# Side-chain swaps in a minibinder against ATP synthase subunit epsilon

The target was the F0F1 ATP synthase subunit epsilon from Cryptobacteroides.

Target sequence: MKLVIVSPTRTLCSTETDEVTFPGSAGRFTVLTGHAPLLSSLSAGEITYTSGKDRTVIAVKSGVVRVKDDNIEACVVTAEGDKR

Starting binder sequence: MKKKRKLVFQIEAEFDKNGKPVSLVAEVYRDEDEDEPVYDFEFYYNGTLVLYFTADNFSATDEEDLRKFALRIFRFFLENLQ

Predicted complex (target, then binder):
Amino acid sequence: MKLVIVSPTRTLCSTETDEVTFPGSAGRFTVLTGHAPLLSSLSAGEITYTSGKDRTVIAVKSGVVRVKDDNIEACVVTAEGDKR
Amino acid sequence: MKKKRKLVFQIEAEFDKNGKPVSLVAEVYRDEDEDEPVYDFEFYYNGTLVLYFTADNFSATDEEDLRKFALRIFRFFLENLQ
Repeated sequence: MKLVIVSPTRTLCSTETDEVTFPGSAGRFTVLTGHAPLLSSLSAGEITYTSGKDRTVIAVKSGVVRVKDDNIEACVVTAEGDKR
Repeated sequence: MKKKRKLVFQIEAEFDKNGKPVSLVAEVYRDEDEDEPVYDFEFYYNGTLVLYFTADNFSATDEEDLRKFALRIFRFFLENLQ
């Protein structure tokens, strides 16, 4: 799956992943290959994803994610804000 | 508590879906009461607020960056209405 995560000022993530978990407004949910199309708002929490052997965590305050055809795009406000 | 805000920009689209008009509007406001740049993002579907959040803690902001960010989200909603 292709994962892109952006904030207002920068790209936080642009990678291939097998698994990503989002803090959805209705609860945490995980996206795997073949996930149905989805548009969901994000609440405060953590986005977690794996790329190779690495596991990455991004703390967010809010956002929105679109899942379509194994492409995942998230627009977020990070907990730390858009500093540098 | 009234909060003073200035509209920075808006993005709008109107189109027809099955004989019904549809309106999608994104509005971005700057909080005038803050020394640091703070922005409110509001997205409306046929006049109903469907997404709202505040972006803050900027060290520097280009309004074009805010526009590109809002446009990306706006396009998610456009695609979802198809």

All structures and effects on binding described here were computed predictions, not measurements.

Step 1. The S59V/F69Y/F77M variant was predicted to bind far more weakly than the starting design and was dropped. No reliable pose emerged. Binder F69, on the helix, had packed against target V6, S7, P8, C75 and V76, a mostly nonpolar patch that may have had no room for a hydroxyl. The binder's loop residue S59 had hydrogen-bonded to the backbone of target R84, which a valine side chain cannot do, and its F77 had rested on target L39.

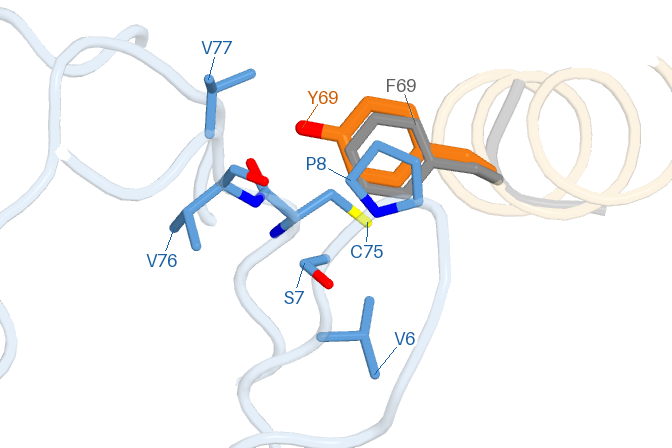
Binder swap F69Y beside target V6, S7, P8 and C75, with the old side chain in gray, the new one in orange and target residues in blue. The close-ups each come from a single predicted structure, whose polar contacts are dashed; the discussion ignores those that don't recur across predictions.

Step 2. Predicted affinity following L51D/D56N/N57H turned out much lower, and the variant was discarded. Its position on the target was uncertain. On a binder strand, L51D put a charge where leucine had covered target V64. In the following loop, D56N removed the charge that had paired with target K61, and histidine replaced an asparagine lying along target D82 and K83. Any of these could have contributed.

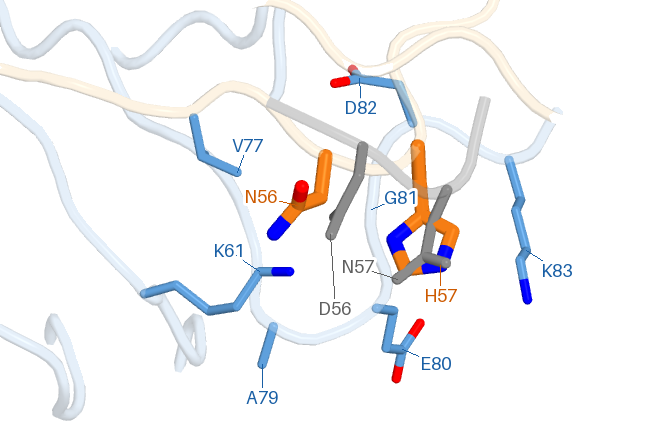
Binder swaps N57H and D56N, laid onto the earlier pose, near target K61, D82 and K83.

Step 3. The affinity of A55E/F58L/F77A was estimated to be lower than that of the starting design, which was retained. Binder E55 gained a hydrogen bond to the backbone of target D82 but brought like charges together. Binder L58 kept the phenylalanine's contact with D82 while losing target P8 and T9, and binder A77 scarcely reached target L39. The salt bridge to target K61 also disappeared. Fresh contacts from binder D62 and L66 apparently did not make up for these losses.

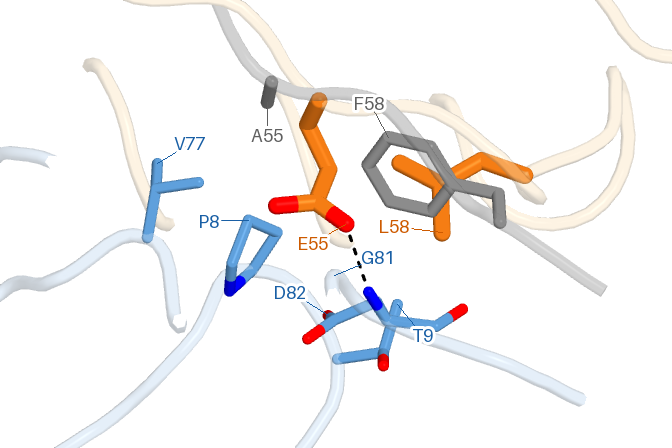
Binder swaps F58L and A55E near target P8, T9 and D82.

Step 4. Under F58Y/F69T/F76K, modelled affinity fell steeply, and the swaps were rejected. No dependable complex was obtained. Binder F76 had lain on the helix against target L39, V64, R66, E73 and C75, so lysine there would have brought a charge close to nonpolar groups and an arginine. Threonine offered much less surface than binder F69, and F58Y added a hydroxyl to the ring beside target P8.

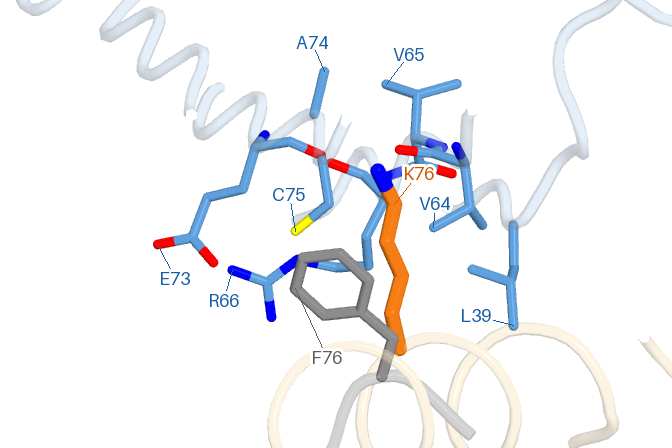
Binder swap F76K, laid onto the earlier pose, near target L39, V64, R66, E73 and C75.

Step 5. With N57T/A60N/F69E, the binder was predicted to hold the target far less firmly, so the starting design stood. The binding mode was unresolved. Binder A60 had made no lasting contact, and binder N57 had hydrogen-bonded to target D82 through its backbone, which threonine also possesses. F69E was the likeliest cause, since burying a carboxylate against target V6, P8 and C75 would be costly.

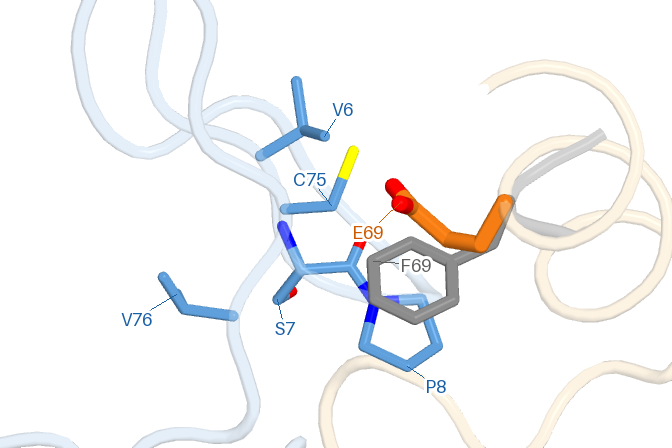
Binder swap F69E, laid onto the earlier pose, near target V6, P8 and C75.

Step 6. F76M/N80W made the binder bind better in the prediction, and this variant became the best design so far. Binder M76 retained the phenylalanine's contacts with target L39, R66, E73 and C75, giving up V64. Further along the helix, asparagine had met only target L39, whereas W80 spread over P37, L38 and L39. Elsewhere, binder L66 reached target P8, binder F69 traded target V6 for V77, and binder L51 left target V64. The broad indole ring plausibly helped by covering more nonpolar surface, though neither swap was tried alone.

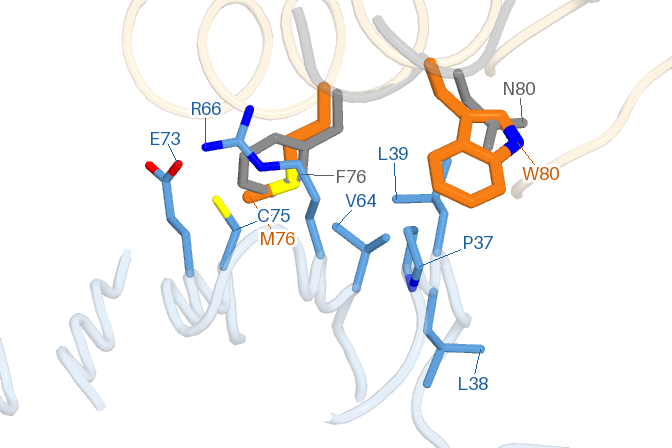
Binder swaps F76M and N80W near target P37, L38, L39, R66 and C75.

Step 7. The L51H/D62K variant was predicted to bind more weakly than the best design so far and was set aside. Binder H51 packed against target S41 and V64, where leucine had only grazed S41. On the helix, binder K62 lost the aspartate's faint contact with target T9. Binder E79 gained a salt bridge to target K68, but the packing of binder F53, L66 and F69 thinned. The charge reversal may have been unfavorable, although the contacts did not single out either swap.

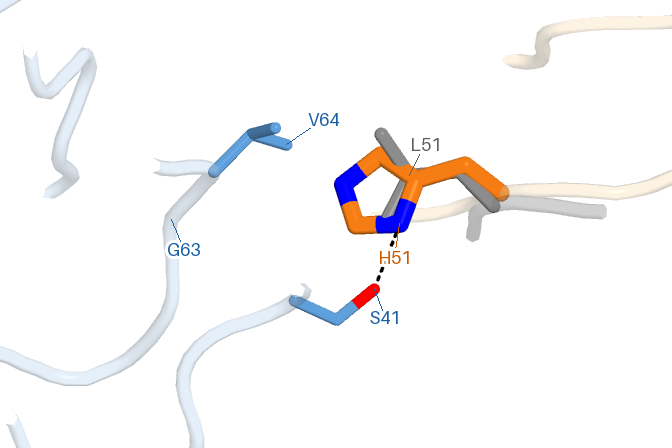
Binder swap L51H near target S41, G63 and V64.

Step 8. Computed affinity following L51M/D56L turned out much lower, and neither swap was kept. Binder M51 reached target S41 and V64, but binder L56 merely brushed target K61, with which aspartate had formed a salt bridge. Binder L66 and F69 also lost some packing. A nonpolar side chain probably suited this charged neighborhood poorly, and a new salt bridge between binder D65 and target R84 did not appear to compensate.

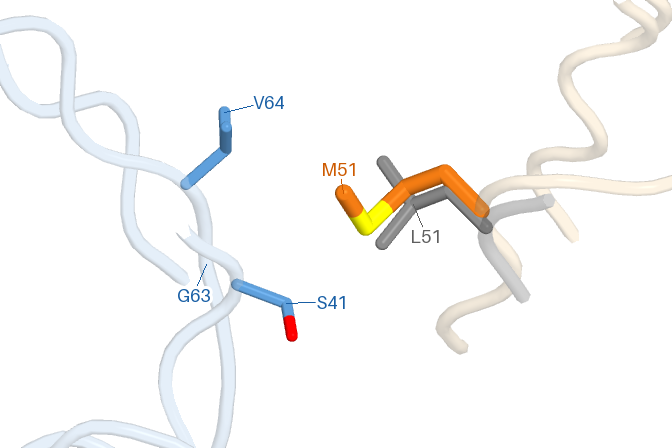
Binder swap L51M near target S41, G63 and V64.

Step 9. The affinity of F69V/F77H/E79K was estimated to be far below that of the best design so far, and the variant was abandoned. It could not be placed with confidence. All these swaps lay on the binder helix. Valine was probably too short to replace the ring of F69, histidine put a polar group by target L39, and E79K turned the salt-bridge partner of target R66 into a like charge.

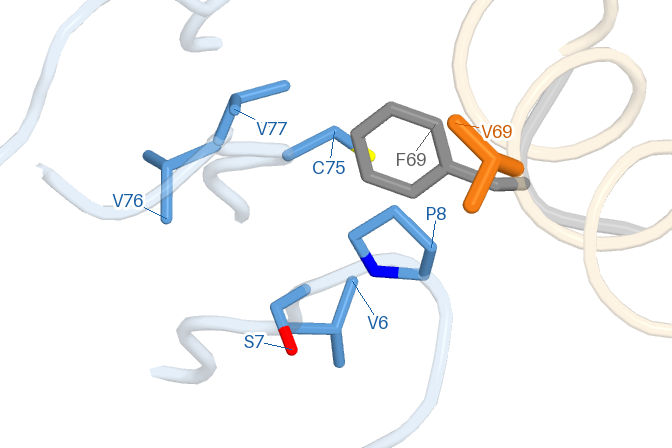
Binder swap F69V, laid onto the earlier pose, near target S7, P8, C75 and V77.

Step 10. Under L51M/L66M/R72L, predicted affinity dropped sharply, leaving the step 6 design in place. Binder M51 again met target S41 and V64, and binder M66 preserved the contact with target P8. Binder R72 had laid its long side chain across target V6 and C75 and formed a salt bridge with target E73. Leucine lost that bridge and most of the packing, which seemed the main cost. Binder M76 also slipped off target L39.

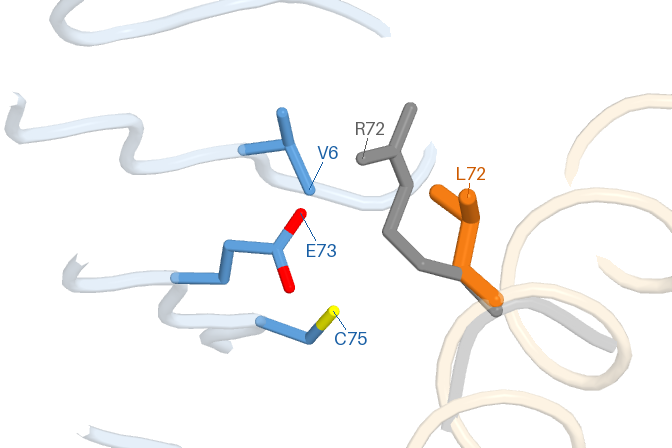
Binder swap R72L near target V6, E73 and C75.

Step 11. With F53Y/D56E/R72L, the binder was expected to hold the target much less firmly, and the swaps were dropped. No trustworthy pose was found. R72L again removed the charge facing target E73. The other swaps were conservative, adding a hydroxyl to the strand residue that packed against target S62 and V77 and lengthening the partner of target K61, but they could not be assumed harmless.

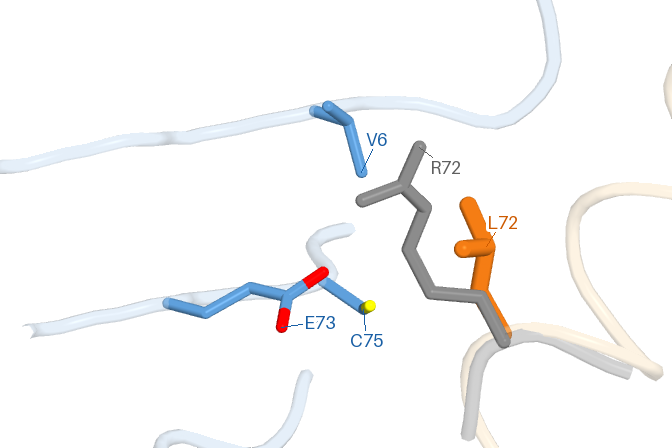
Binder swap R72L, laid onto the earlier pose, near target V6, E73 and C75.

Step 12. F53H/F58E/I73Y made modelled binding far worse and was rejected. The complex was poorly defined. Histidine made the binder's contact with target V77 more polar, and glutamate replaced the ring lying on target P8 and T9 with a charge near target D82. On the helix, tyrosine may have been too bulky for the space that binder I73 filled against target V64 and C75.

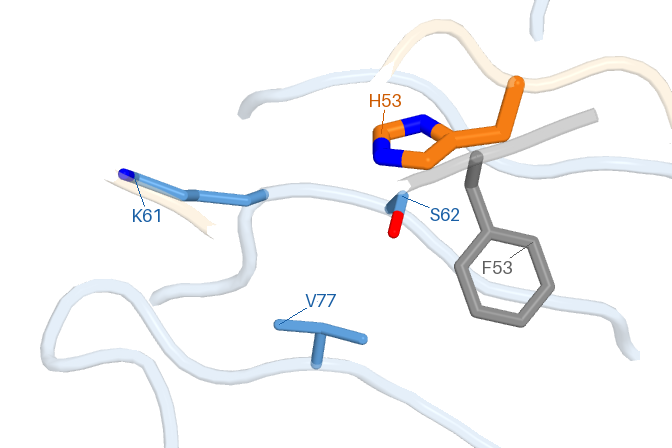
Binder swap F53H near target K61, S62 and V77.

Step 13. The F53W/F69P variant was predicted to bind far more weakly than the best design so far and was not pursued. The binder adopted a different pose. Its W53 lay against target P8 and V77, while its P69 touched only P8, giving up the phenylalanine's contacts with target S7, C75, V76 and V77. Proline lacks a backbone amide hydrogen, so it may also have distorted the helix.

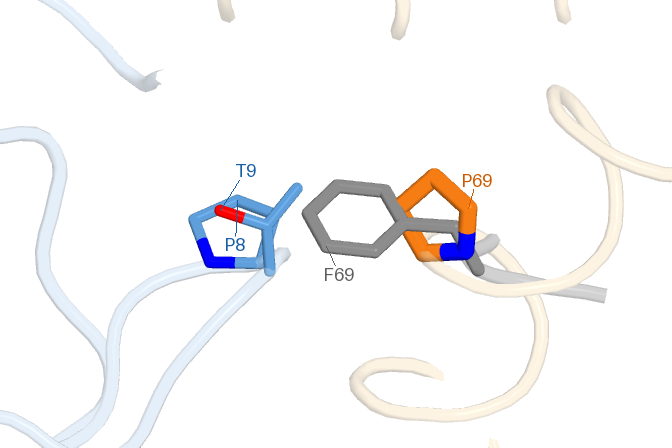
Binder swap F69P near target P8 and T9, with the old binder laid onto the new pose.

Step 14. Predicted affinity following F53M/F69S turned out much lower, and the variant was discarded. It had no convincing pose. Methionine kept the binder's position 53 nonpolar and was presumably able to pack against target V77. A small, polar serine at binder position 69 would have left the patch around target P8 and C75 largely uncovered, making it the more probable cause.

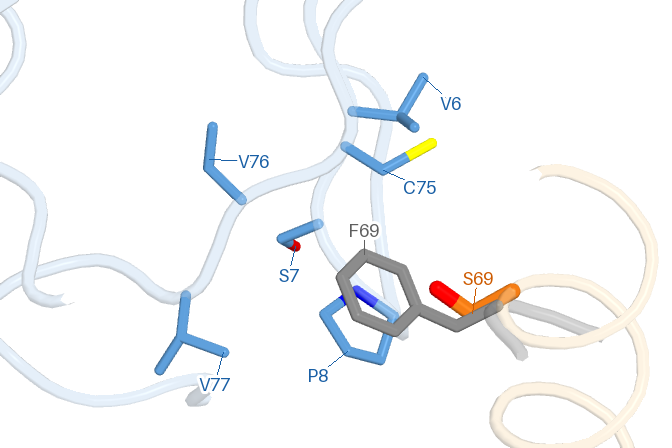
Binder swap F69S near target S7, P8, C75 and V77.

Step 15. The affinity of F69M/M76F/E79P was estimated to be well below that of the best design so far, which was retained. Binder M69 kept target P8, C75 and V76 but lost S7 and V77. The restored binder F76 added target V64 and A74. Binder P79 touched target K68, but it sacrificed the salt bridge to target R66 and may have strained the helix. Binder F53 and F58 also lost packing.

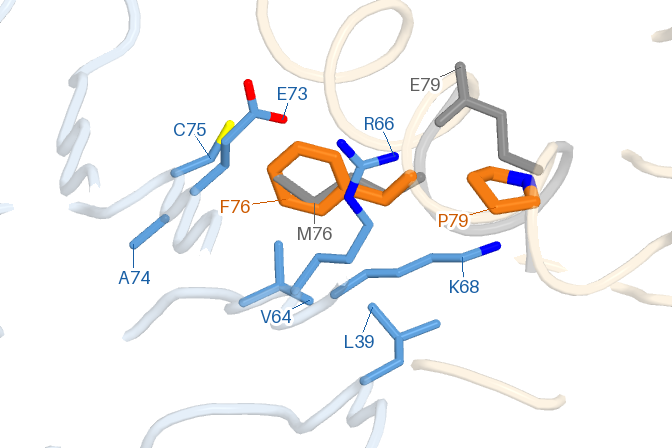
Binder swaps M76F and E79P near target L39, V64, R66 and K68.

Step 16. Under M76W/E79Q/W80A, computed affinity moved far downward, and the swaps were not kept. Binder W76 covered more of the target than methionine had, adding V64, V65, A74 and a hydrogen bond to E73. However, binder Q79 reduced the salt bridge with target R66 to a hydrogen bond, and binder A80 left target P37, L38 and L39 altogether. Extra contact at position 76 apparently could not replace what the end of the helix had supplied.

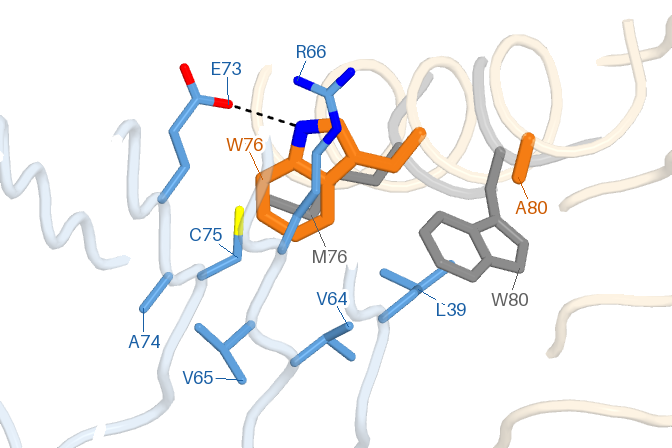
Binder swaps M76W and W80A near target L39, V64, R66 and E73.

Step 17. With N57W/R72V, the binder was predicted to hold the target much less firmly, so the step 6 design stood. Binder W57, like the asparagine before it, only skimmed the target loop around G81. Binder V72 retained target C75 but lost V6 and the salt bridge to E73, and binder F58 and D65 came off target T9. As with leucine, a short, uncharged side chain seemed a poor substitute for the arginine.

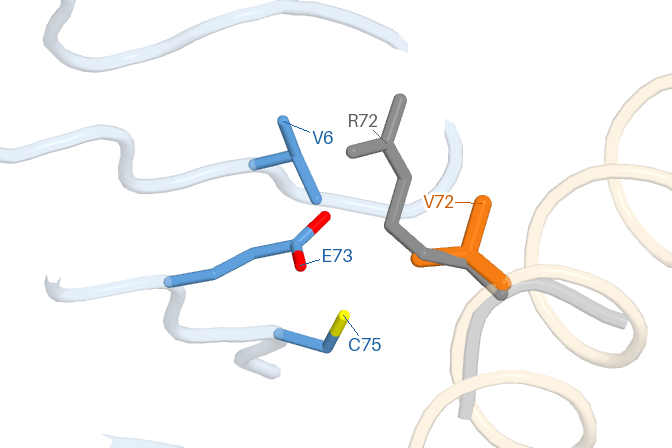
Binder swap R72V near target V6, E73 and C75.

Step 18. M1S/L51H/F53M made predicted binding better, and this variant became the best design so far. Binder position 1 had no stable target contact before or after. Binder H51 packed against target S41 and V64 and now hydrogen-bonded to S41, while binder M53 kept the phenylalanine's contacts with target S62 and V77. Binder A55 left target V77, but salt bridges formed from binder D62 to target R84 and from binder E79 to target K68. L51H and F53M had each appeared in a poorer variant, so their partners seemed to matter. Here, flexible methionine may have let histidine settle against the serine.

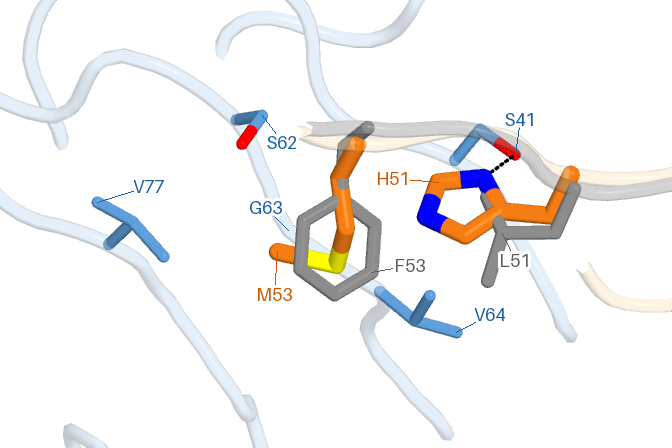
Binder swaps F53M and L51H near target S41, S62, V64 and V77.

Step 19. The D56R/S59P variant was predicted to bind more weakly than the best design so far and was dropped. Binder R56 lost the salt bridge to target K61, presumably being repelled by the lysine, and only grazed target G81. Binder P59 made faint contact with target T9 and K83, where serine had made no steady contact. The bridge from binder D62 to target R84 and the packing of binder L66 on target P8 also vanished.

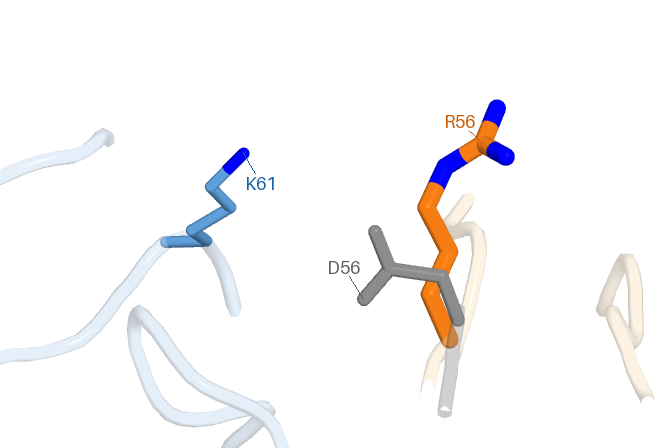
Binder swap D56R near target K61.

The best design overall came from step 18 and carried M1S/L51H/F53M/F76M/N80W. It was predicted to bind far better than the starting design, with a confidently modelled interface.

Final binder sequence: SKKKRKLVFQIEAEFDKNGKPVSLVAEVYRDEDEDEPVYDFEFYYNGTLVHYMTADNFSATDEEDLRKFALRIFRMFLEWLQ

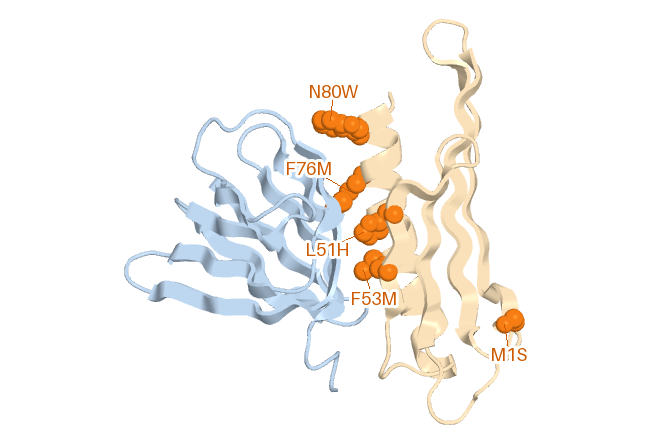
The final complex, with the target in pale blue, the binder in pale orange and the side chains that differ from the start as orange spheres.

For this target, the predictions favored a nonpolar helix face supported by a strand and a loop. Binder F69 covered target S7, P8 and C75 to V77, flanked by binder F58 and L66 on target P8 and binder I73 on target V64 and C75. Every variant that replaced F69 fared far worse, although each carried other swaps. Toward the helix end, the favored combination was binder M76, F77 and W80 around target L39, with the large tryptophan extending to P37 and L38. On the strand, it was binder H51, able both to pack and to hydrogen-bond at target S41, together with M53 against target V77.

Around this core, the predictions favored complementary charges: binder D56 for target K61, binder D62 and D65 for target R84, binder E79 for target R66 and K68, and the long, positive binder R72 for target E73. They disfavored variants that removed or reversed these charges, shrank the large nonpolar side chains at positions 58, 69, 77 or 80, put charges on the nonpolar face, or introduced proline into the helix.